The starting design is a 71-residue minibinder that rests against a BRCT domain-containing protein from the powdery mildew fungus Blumeria.

Target sequence: MSVYIDNDETDKLQADGWRLLMIGVKQEGDIEQNTAKAKKFVEQAGGRVARDVSAIKGFYALFPPNKPDADHVSLFCESAGDVLEFAEEDSVVHTQQ

Starting binder: QSKPAVVIEFLEEALRKLLKQPNPSEELIKFFNEVIEYLRSNPELKLTEDEVEFARRMFRHQVERAEAELQ

Backbone model:
Amino acid sequence: MSVYIDNDETDKLQADGWRLLMIGVKQEGDIEQNTAKAKKFVEQAGGRVARDVSAIKGFYALFPPNKPDADHVSLFCESAGDVLEFAEEDSVVHTQQ
Amino acid sequence: QSKPAVVIEFLEEALRKLLKQPNPSEELIKFFNEVIEYLRSNPELKLTEDEVEFARRMFRHQVERAEAELQ
């Protein structure tokens, strides 16, 4: 039984190097099933499901920092690709300003 | 301008792009309209800056995927 983590635990995990992702599923077909599949793939890739964004039917997830032999986000994207609209890291891109 | 209003403006622009396609997805059109109506009905909804960016990325990807599927 998965329990969604709250904002305080999310902050603690990010401080420990976990990566926060924005995850949206395709809004065609069985949206509830697609969302449940994506959340299952998050857990199977070693991640943890975080809160939903109900207005757009998306959710956040946290993944452990990468190791030389494990790219948890890539594993998730490969597994869930059929149901994903996008999965992008919620971090600042330091290419300018 | 409120964060729901900002998202509505971006979503309306994304919807205009979707509607220019030769056979736009009716399911995506319905989804865009449902989100617009939800946000208009909830103008006091507290959205974070990250959630506004999440919405922006979601709708951009939806339009881009629909365009790619026409190829």
């Amino acid at each position: 039984m998965s329990v969604y983590i709250d904002n305080d635990e999310t902050d603690k995990l990010q401080a420990d190097g976990w990566r926060l992702l924005m995850i949206g599923v395709k809004q065609e077909g069985d949206i509830e099933q697609n969302t449940a599949k994506a959340k299952k793939f998050v857990e199977q890739a070693g991640g943890r499901v975080a809160r939903d964004v109900s207005a757009i039917k998306g959710f956040y997830a946290l993944f452990p920092p990468n190791k030389p032999d494990a790219d948890h986000v890539s594993l998730f994207c490969e597994s869930a690709g059929d149901v994903l609209e996008f999965a992008e890291e919620d971090s600042v891109v330091h290419t300018q300003q | 301008q409120s964060k729901p209003a900002v998202v509505i403006e971006f979503l309306e622009e994304a919807l205009r792009k979707l509607l220019k396609q030769p056979n736009p997805s009716e399911e995506l059109i319905k989804f865009f309209n449902e989100v617009i109506e939800y946000l208009r009905s909830n103008p006091e909804l507290k959205l974070t800056e990250d959630e506004v960016e999440f919405a922006r990325r979601m709708f951009r990807h939806q339009v881009e995927r629909a365009e790619a599927e026409l190829q």

The binder's third helix lies across the target's strands, setting Phe54 in a largely nonpolar patch, while its Arg57, Arg60 and Arg65 pair with target glutamates. Its second helix runs beside the target's Gln27–Gly29 loop and Ala55–Lys57 stretch.

All structures and effects on binding described here are computed predictions, not laboratory measurements. Every change is made in the binder, and each mutant is compared with the baseline, the best design so far.

## Mutant 1: Met58Glu

Met58 lies against the target's Gly24, Gln27, Glu85 and Phe86. Is Met58Glu predicted to enhance affinity, reduce it or leave it alone?

Result: Predicted affinity is sharply reduced, and no reliable binding position emerges. A carboxylate is probably costly to bury beside the target's Phe86 and acidic Glu85.

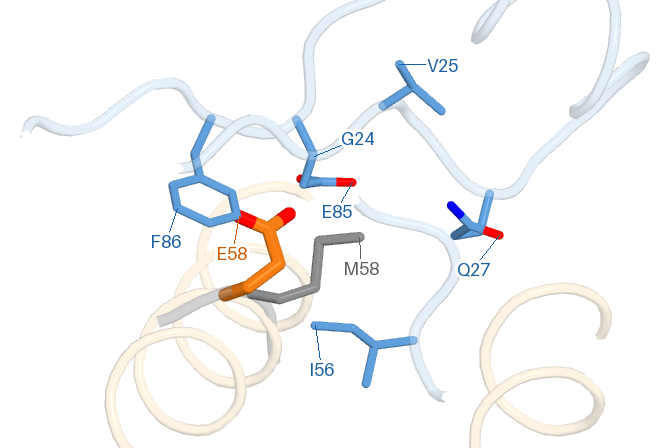
Met58Glu overlaid on the baseline pose, with the old side chain gray, the new one orange, and target residues including Gly24, Glu85 and Phe86 blue. Only one of the repeated predictions is pictured each time, with dashes for its possible hydrogen bonds; only those that persist from model to model count as bonds in the text.

## Mutant 2: Asp50Ala

Asp50 sits near a like charge, the target's Asp90. What happens to predicted binding with Asp50Ala?

Result: It gets much weaker, and the binder's placement becomes uncertain. Removing a repulsion might be expected to help, so the contacts do not explain this loss.

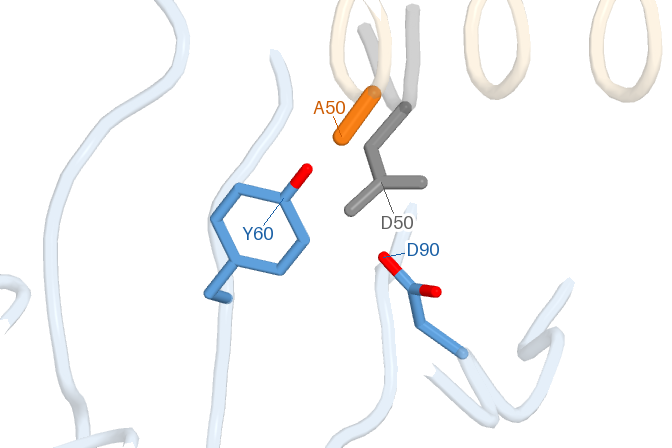
Asp50Ala with the target's Tyr60 and Asp90.

## Mutant 3: His61Ala

His61 touches the target's Phe86 and Glu88 and hydrogen-bonds to the latter. After His61Ala, how does the binder compare with the baseline?

Result: It is predicted to bind far worse, with no dependable pose. Alanine can neither cover the aromatic ring nor supply the hydrogen bond, and either loss could matter.

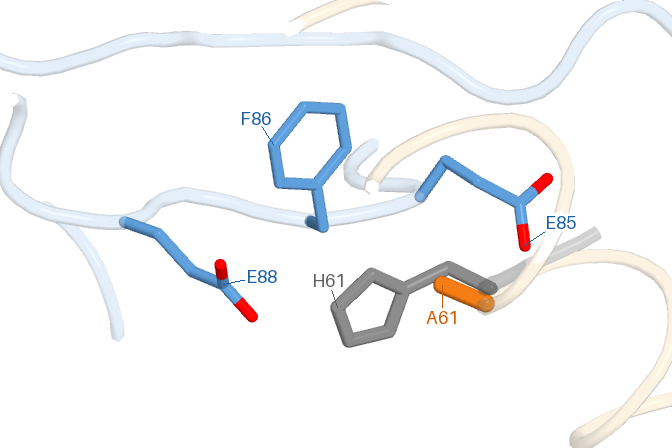
His61Ala overlaid on the baseline pose, with the target's Glu85, Phe86 and Glu88.

## Mutant 4: Asp50Met

Asp50 is still next to the target's Asp90. What does Asp50Met do to the interaction?

Result: It loosens the modelled interaction. Methionine reaches the target's Tyr60, but the binder shifts. Its Arg57 gains a salt bridge to the target's Asp90, while its Phe31 leaves the target's Gln27 and Ile56. Gains along the third helix may come at the second's expense.

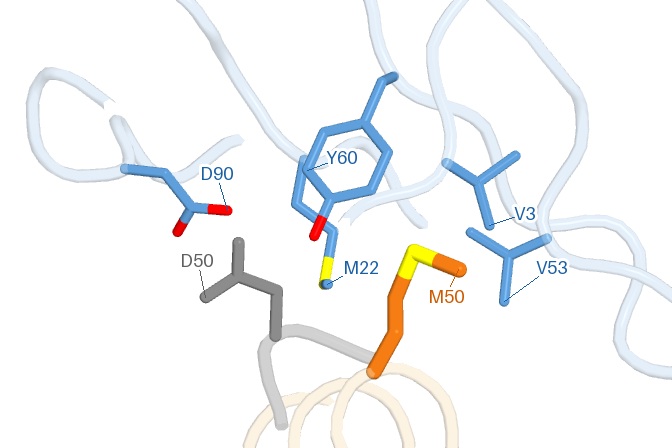
Asp50Met with the target's Met22, Val53, Tyr60 and Asp90.

## Mutant 5: Gln62Ile

Gln62 rests against the target's Glu85. Would you class Gln62Ile as affinity-enhancing, affinity-reducing or neutral?

Result: Affinity-enhancing in the prediction, and it becomes the baseline. Isoleucine keeps the Glu85 contact, and the binder's Leu28 now meets the target's Gln27 and Glu28, although Phe31 and Met58 each give up some contact. A compact nonpolar side chain may fit the glutamate's carbon stem better.

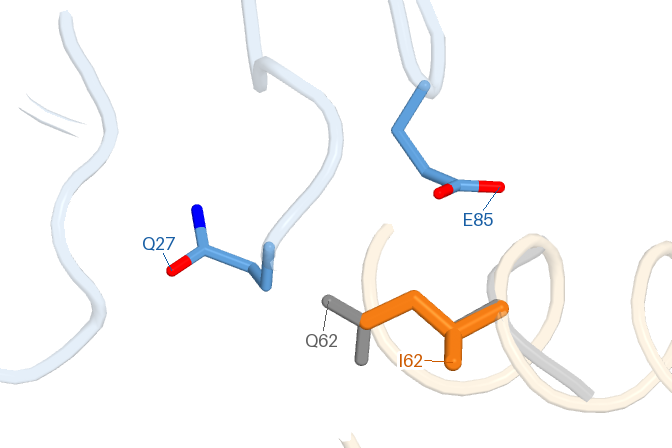
Gln62Ile with the target's Gln27 and Glu85.

## Mutant 6: Met58His

In this baseline, Met58 touches the target's Gly24, Gln27 and Phe86. How does binding respond to Met58His?

Result: Predicted binding gets much weaker, and no pose can be trusted. Together with the glutamate mutant, this suggests the site dislikes side chains that are mainly polar.

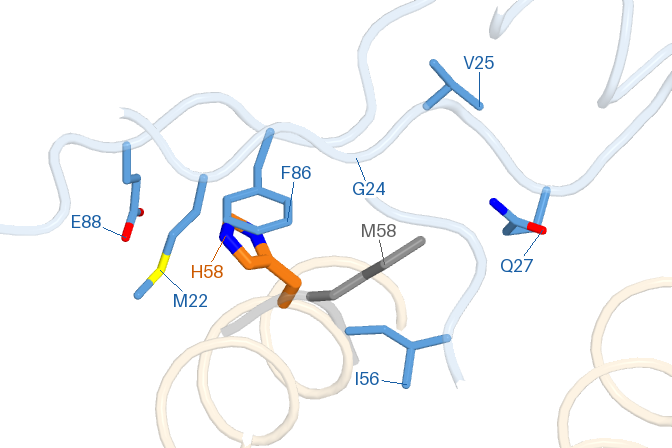
Met58His overlaid on the baseline pose, with the target's Gly24, Gln27, Ile56 and Phe86.

## Mutant 7: Glu27Phe

The binder's Glu27 lies against the target's Glu28, despite their like charges, and hydrogen-bonds to the backbone of the target's Gly29. How does Glu27Phe compare with the baseline?

Result: It is expected to bind worse. The ring touches the target's Gln27, Glu28 and Ile31 but cannot make the backbone bond. The binder's Ser25 and Leu28 also lose hold of Glu28, suggesting that the glutamate helps align this edge.

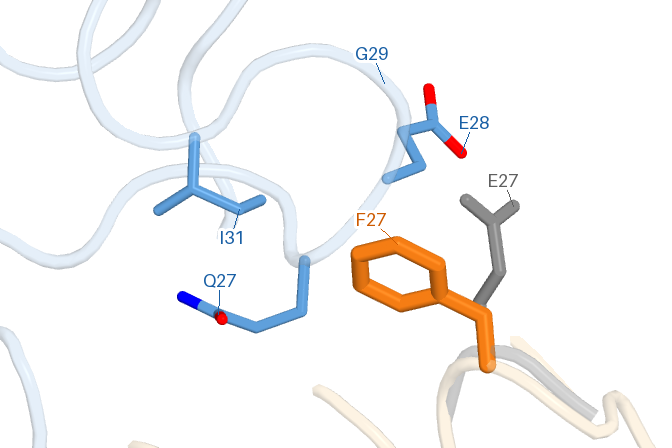
Glu27Phe with the target's Gln27, Glu28, Gly29 and Ile31.

## Mutant 8: Phe54Tyr

Phe54 nestles among the target's Met22, Ile23, Val53, Ile56, Gly58, Phe59, Tyr60 and Phe86. What effect does Phe54Tyr have on the interaction?

Result: The computed interaction loosens. Tyrosine hydrogen-bonds to the backbone of the target's Ile56 and Gly58 but loses Ile23, Phe59 and Tyr60. The salt bridge from the binder's Glu51 to the target's Arg51 also goes. Accommodating the hydroxyl probably pulls the ring out of its best fit.

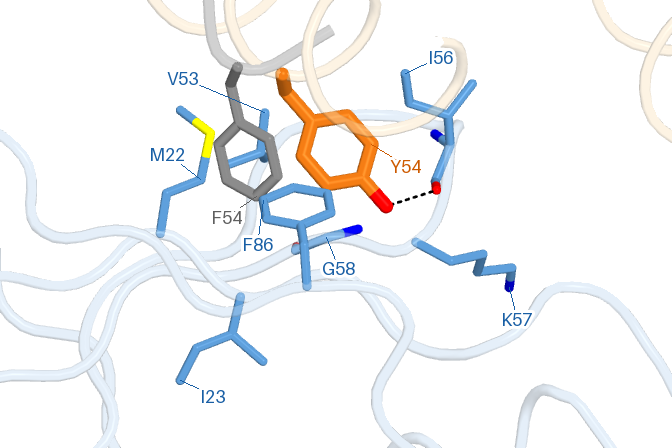
Phe54Tyr with the target's Met22, Ile23, Ile56, Gly58 and Phe86.

## Mutant 9: Phe31Tyr

Phe31 touches the target's Gln27 and Lys57. Does Phe31Tyr count as enhancing, reducing or neutral for affinity?

Result: It enhances predicted affinity and joins Gln62Ile in the baseline. Tyrosine keeps Gln27, trades Lys57 for Ile56 and hydrogen-bonds to Ile56's backbone. The binder's Glu34 gains a salt bridge to the target's Lys57, and its Val35 meets Ile56. The hydroxyl appears to anchor the second helix.

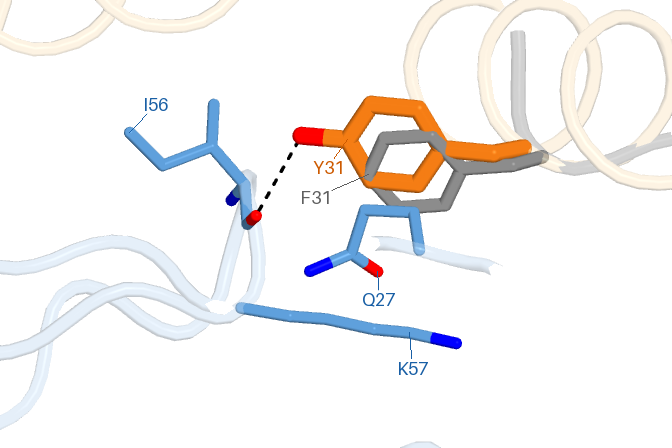
Phe31Tyr with the target's Gln27, Ile56 and Lys57.

## Mutant 10: Ile62Tyr

Ile62 leans on the target's Glu85. What becomes of binding with Ile62Tyr?

Result: Modelled binding gets weaker. Tyrosine still touches Glu85, but the binder's Ser25 and Leu28 lose their contacts with the target's Gln27–Glu28 segment. The bulkier ring may nudge the binder off that loop.

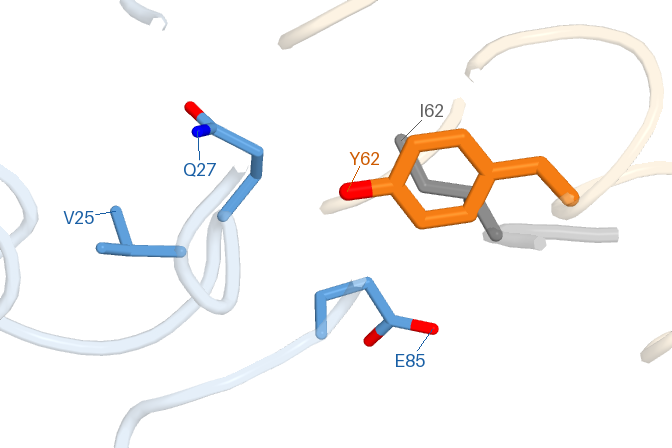
Ile62Tyr with the target's Val25, Gln27 and Glu85.

## Mutant 11: Asp50Leu

Asp50 now touches the target's Val92 and remains near Asp90. Following Asp50Leu, where does the binder stand against the baseline?

Result: It is predicted to bind worse. Leucine meets the target's Met22, Tyr60 and Asp90, yet fails to pay off, like alanine and methionine. The contacts give no clear reason. Aspartate near the start of a helix can stabilize it, which may contribute.

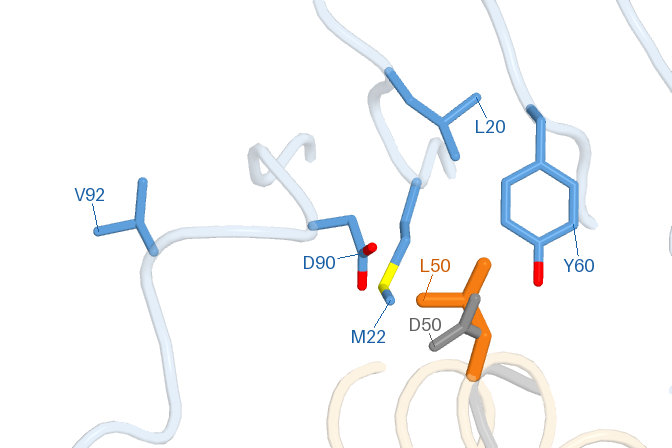
Asp50Leu with the target's Met22, Tyr60, Asp90 and Val92.

## Mutant 12: Met58Tyr

Met58 currently contacts the target's Gly24, Glu85 and Phe86. What does Met58Tyr do to the interaction?

Result: It tightens the predicted interaction and is carried forward with Phe31Tyr/Gln62Ile. Tyrosine keeps those contacts, adds the target's Val25 and Ile56, and hydrogen-bonds to Gln27 and the Val25 backbone. Its large, mostly nonpolar ring probably fills the space left by the target's tiny Gly24, though the hydrogen bonds could also contribute.

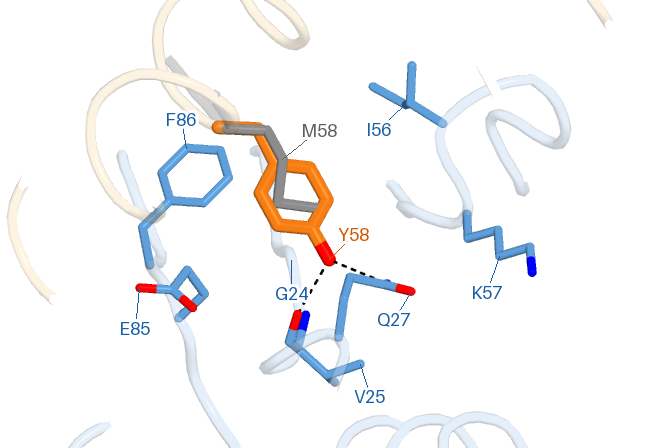
Met58Tyr with the target's Gly24, Val25, Gln27, Ile56 and Phe86.

## Mutant 13: Leu39Glu

Leu39 only grazes the target's Ala55. Is Leu39Glu affinity-enhancing, affinity-reducing or neutral?

Result: Strongly affinity-reducing in the prediction. Glutamate also just brushes Ala55, while the binder's Tyr38 gains the target's Ser54 and its Tyr58 loses the target's Ile56. These small shifts hardly explain the drop. Leucine may support the binder's own fold.

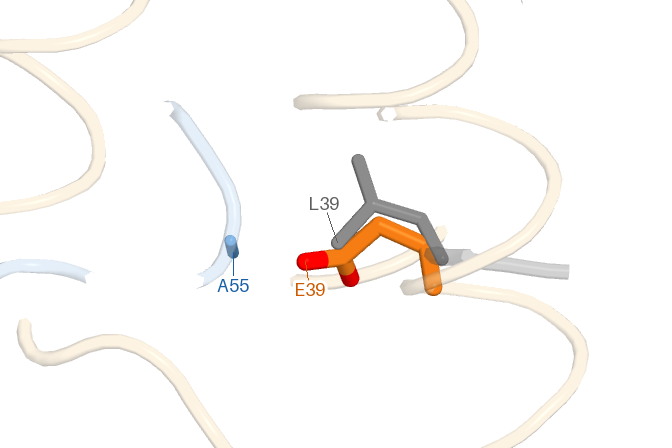
Leu39Glu with the target's Ala55.

## Mutant 14: Glu27Lys

The binder's Glu27 still sits against the target's Glu28 and bonds to the Gly29 backbone. What happens to binding with Glu27Lys?

Result: It is predicted to get much weaker. Lysine touches the target's Ile31 but forms no salt bridge with Glu28. As with phenylalanine, the backbone bond disappears, and the binder's Ser25 and Leu28 release Glu28. That network seems to matter more than the nearby like charge.

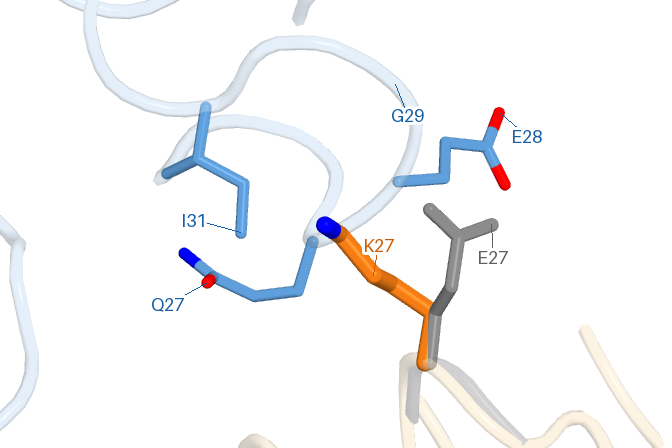
Glu27Lys with the target's Gln27, Glu28, Gly29 and Ile31.

## Mutant 15: Leu18Ile

Leu18, in the first helix, makes no lasting contact with the target. How does Leu18Ile measure up to the baseline?

Result: It is expected to bind comparably, so leucine stays. Isoleucine is also out of contact, and the fold presumably tolerates so similar a side chain.

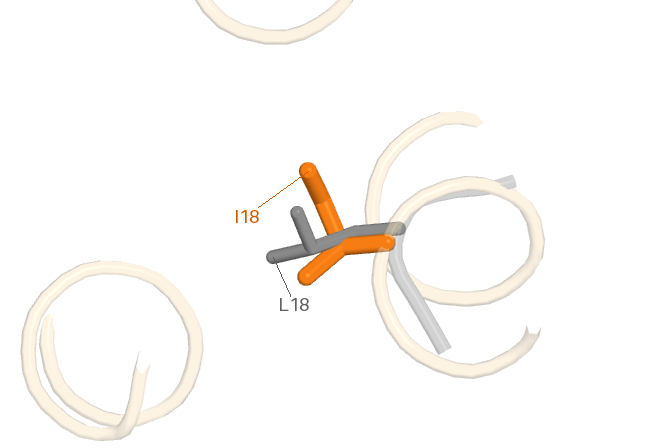
Leu18Ile, with no target residue near enough to draw.

## Mutant 16: Tyr38Glu

Tyr38 rests on the target's Ala55. How does Tyr38Glu affect the interaction?

Result: The modelled interaction holds about steady, and tyrosine is kept. Glutamate makes no consistent target contact, and the binder's Tyr58 slips off the target's Ile56. The Ala55 contact appears dispensable.

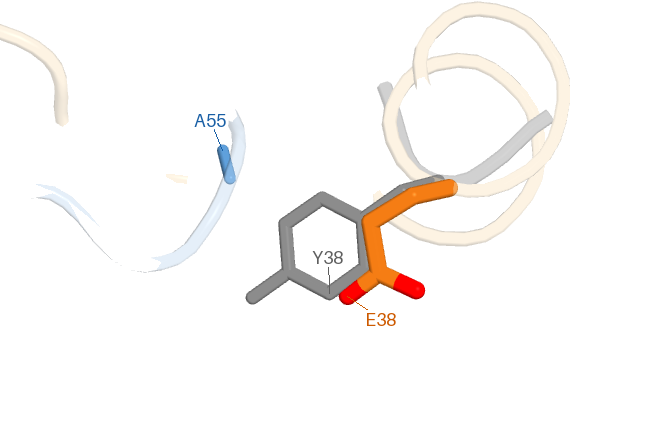
Tyr38Glu with the target's Ala55.

## Mutant 17: Phe54Met

Phe54 still fills the patch around the target's Met22, Val53, Ile56, Tyr60 and Phe86. Should Phe54Met be classed as enhancing, reducing or neutral?

Result: It greatly reduces predicted affinity. Methionine touches only the target's Met22 and Asp90, and the binder's Leu28 and Tyr31 lose contacts too. Given the tyrosine result, this site seems to need phenylalanine's shape as well as its nonpolar character.

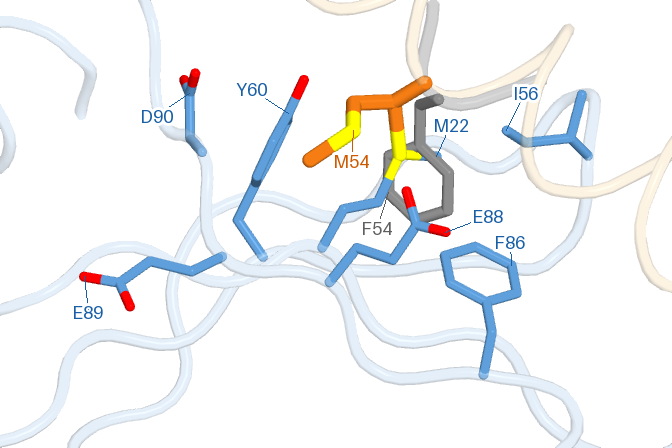
Phe54Met with the target's Met22, Ile56, Tyr60, Phe86 and Asp90.

## Mutant 18: Tyr58Phe

Tyr58 contacts the target's Gly24, Val25, Ile56, Glu85 and Phe86, with hydrogen bonds to Gln27 and the Val25 backbone. What happens to binding with Tyr58Phe?

Result: Predicted binding is roughly unchanged, and tyrosine stays. Phenylalanine loses Val25 and both hydrogen bonds but touches Gln27 and keeps the other contacts. The ring, rather than the hydroxyl, therefore likely accounts for most of the gain over methionine.

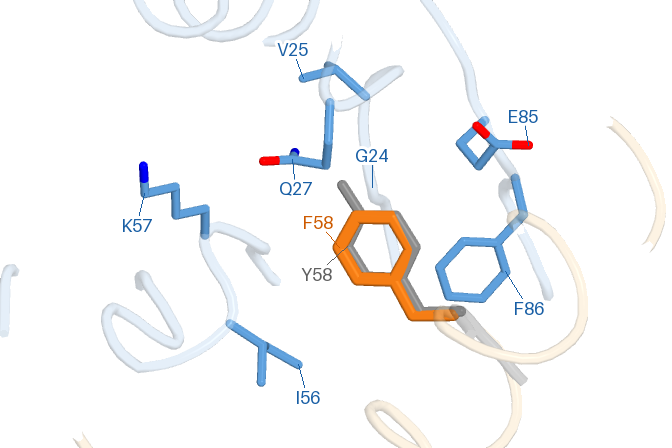
Tyr58Phe with the target's Gly24, Val25, Gln27, Ile56 and Phe86.

## What this target wants

The best design is Phe31Tyr/Met58Tyr/Gln62Ile. It is predicted to bind far better than the starting design, with a confidently modelled interface.

Its sequence: QSKPAVVIEFLEEALRKLLKQPNPSEELIKYFNEVIEYLRSNPELKLTEDEVEFARRYFRHIVERAEAELQ

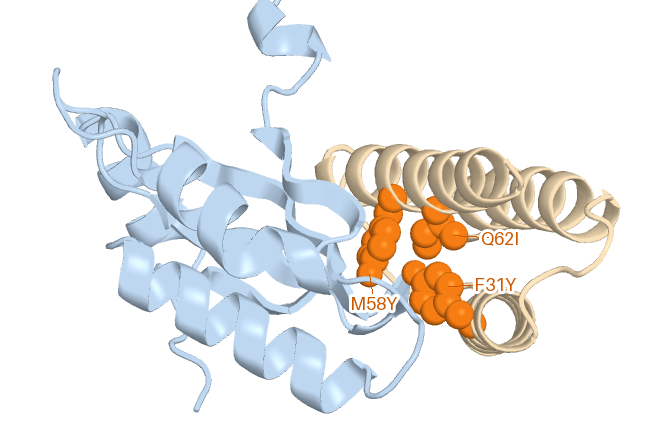
The final complex, with the target pale blue, the binder pale orange and the side chains that differ from the start as orange spheres.

On the binder's third helix, the predictions favor phenylalanine at 54, tyrosine or phenylalanine at 58, histidine over alanine at 61, and compact, nonpolar isoleucine at 62. Arg57 and Arg60 pair with the target's Glu88, and Arg65 with its Glu28 and Glu85, though no mutant tests these arginines.

On the second helix, they favor tyrosine at 31 and glutamate at 27, each hydrogen-bonded to target backbone. Positions 18 and 38 tolerate the changes tried.

The predictions argue against glutamate or histidine at 58, tyrosine or methionine at 54, tyrosine at 62 and a negative charge at 39. They also favor leaving the binder's Glu27 and Asp50 in place: both sit near like charges on the target, yet every replacement tried weakens modelled binding.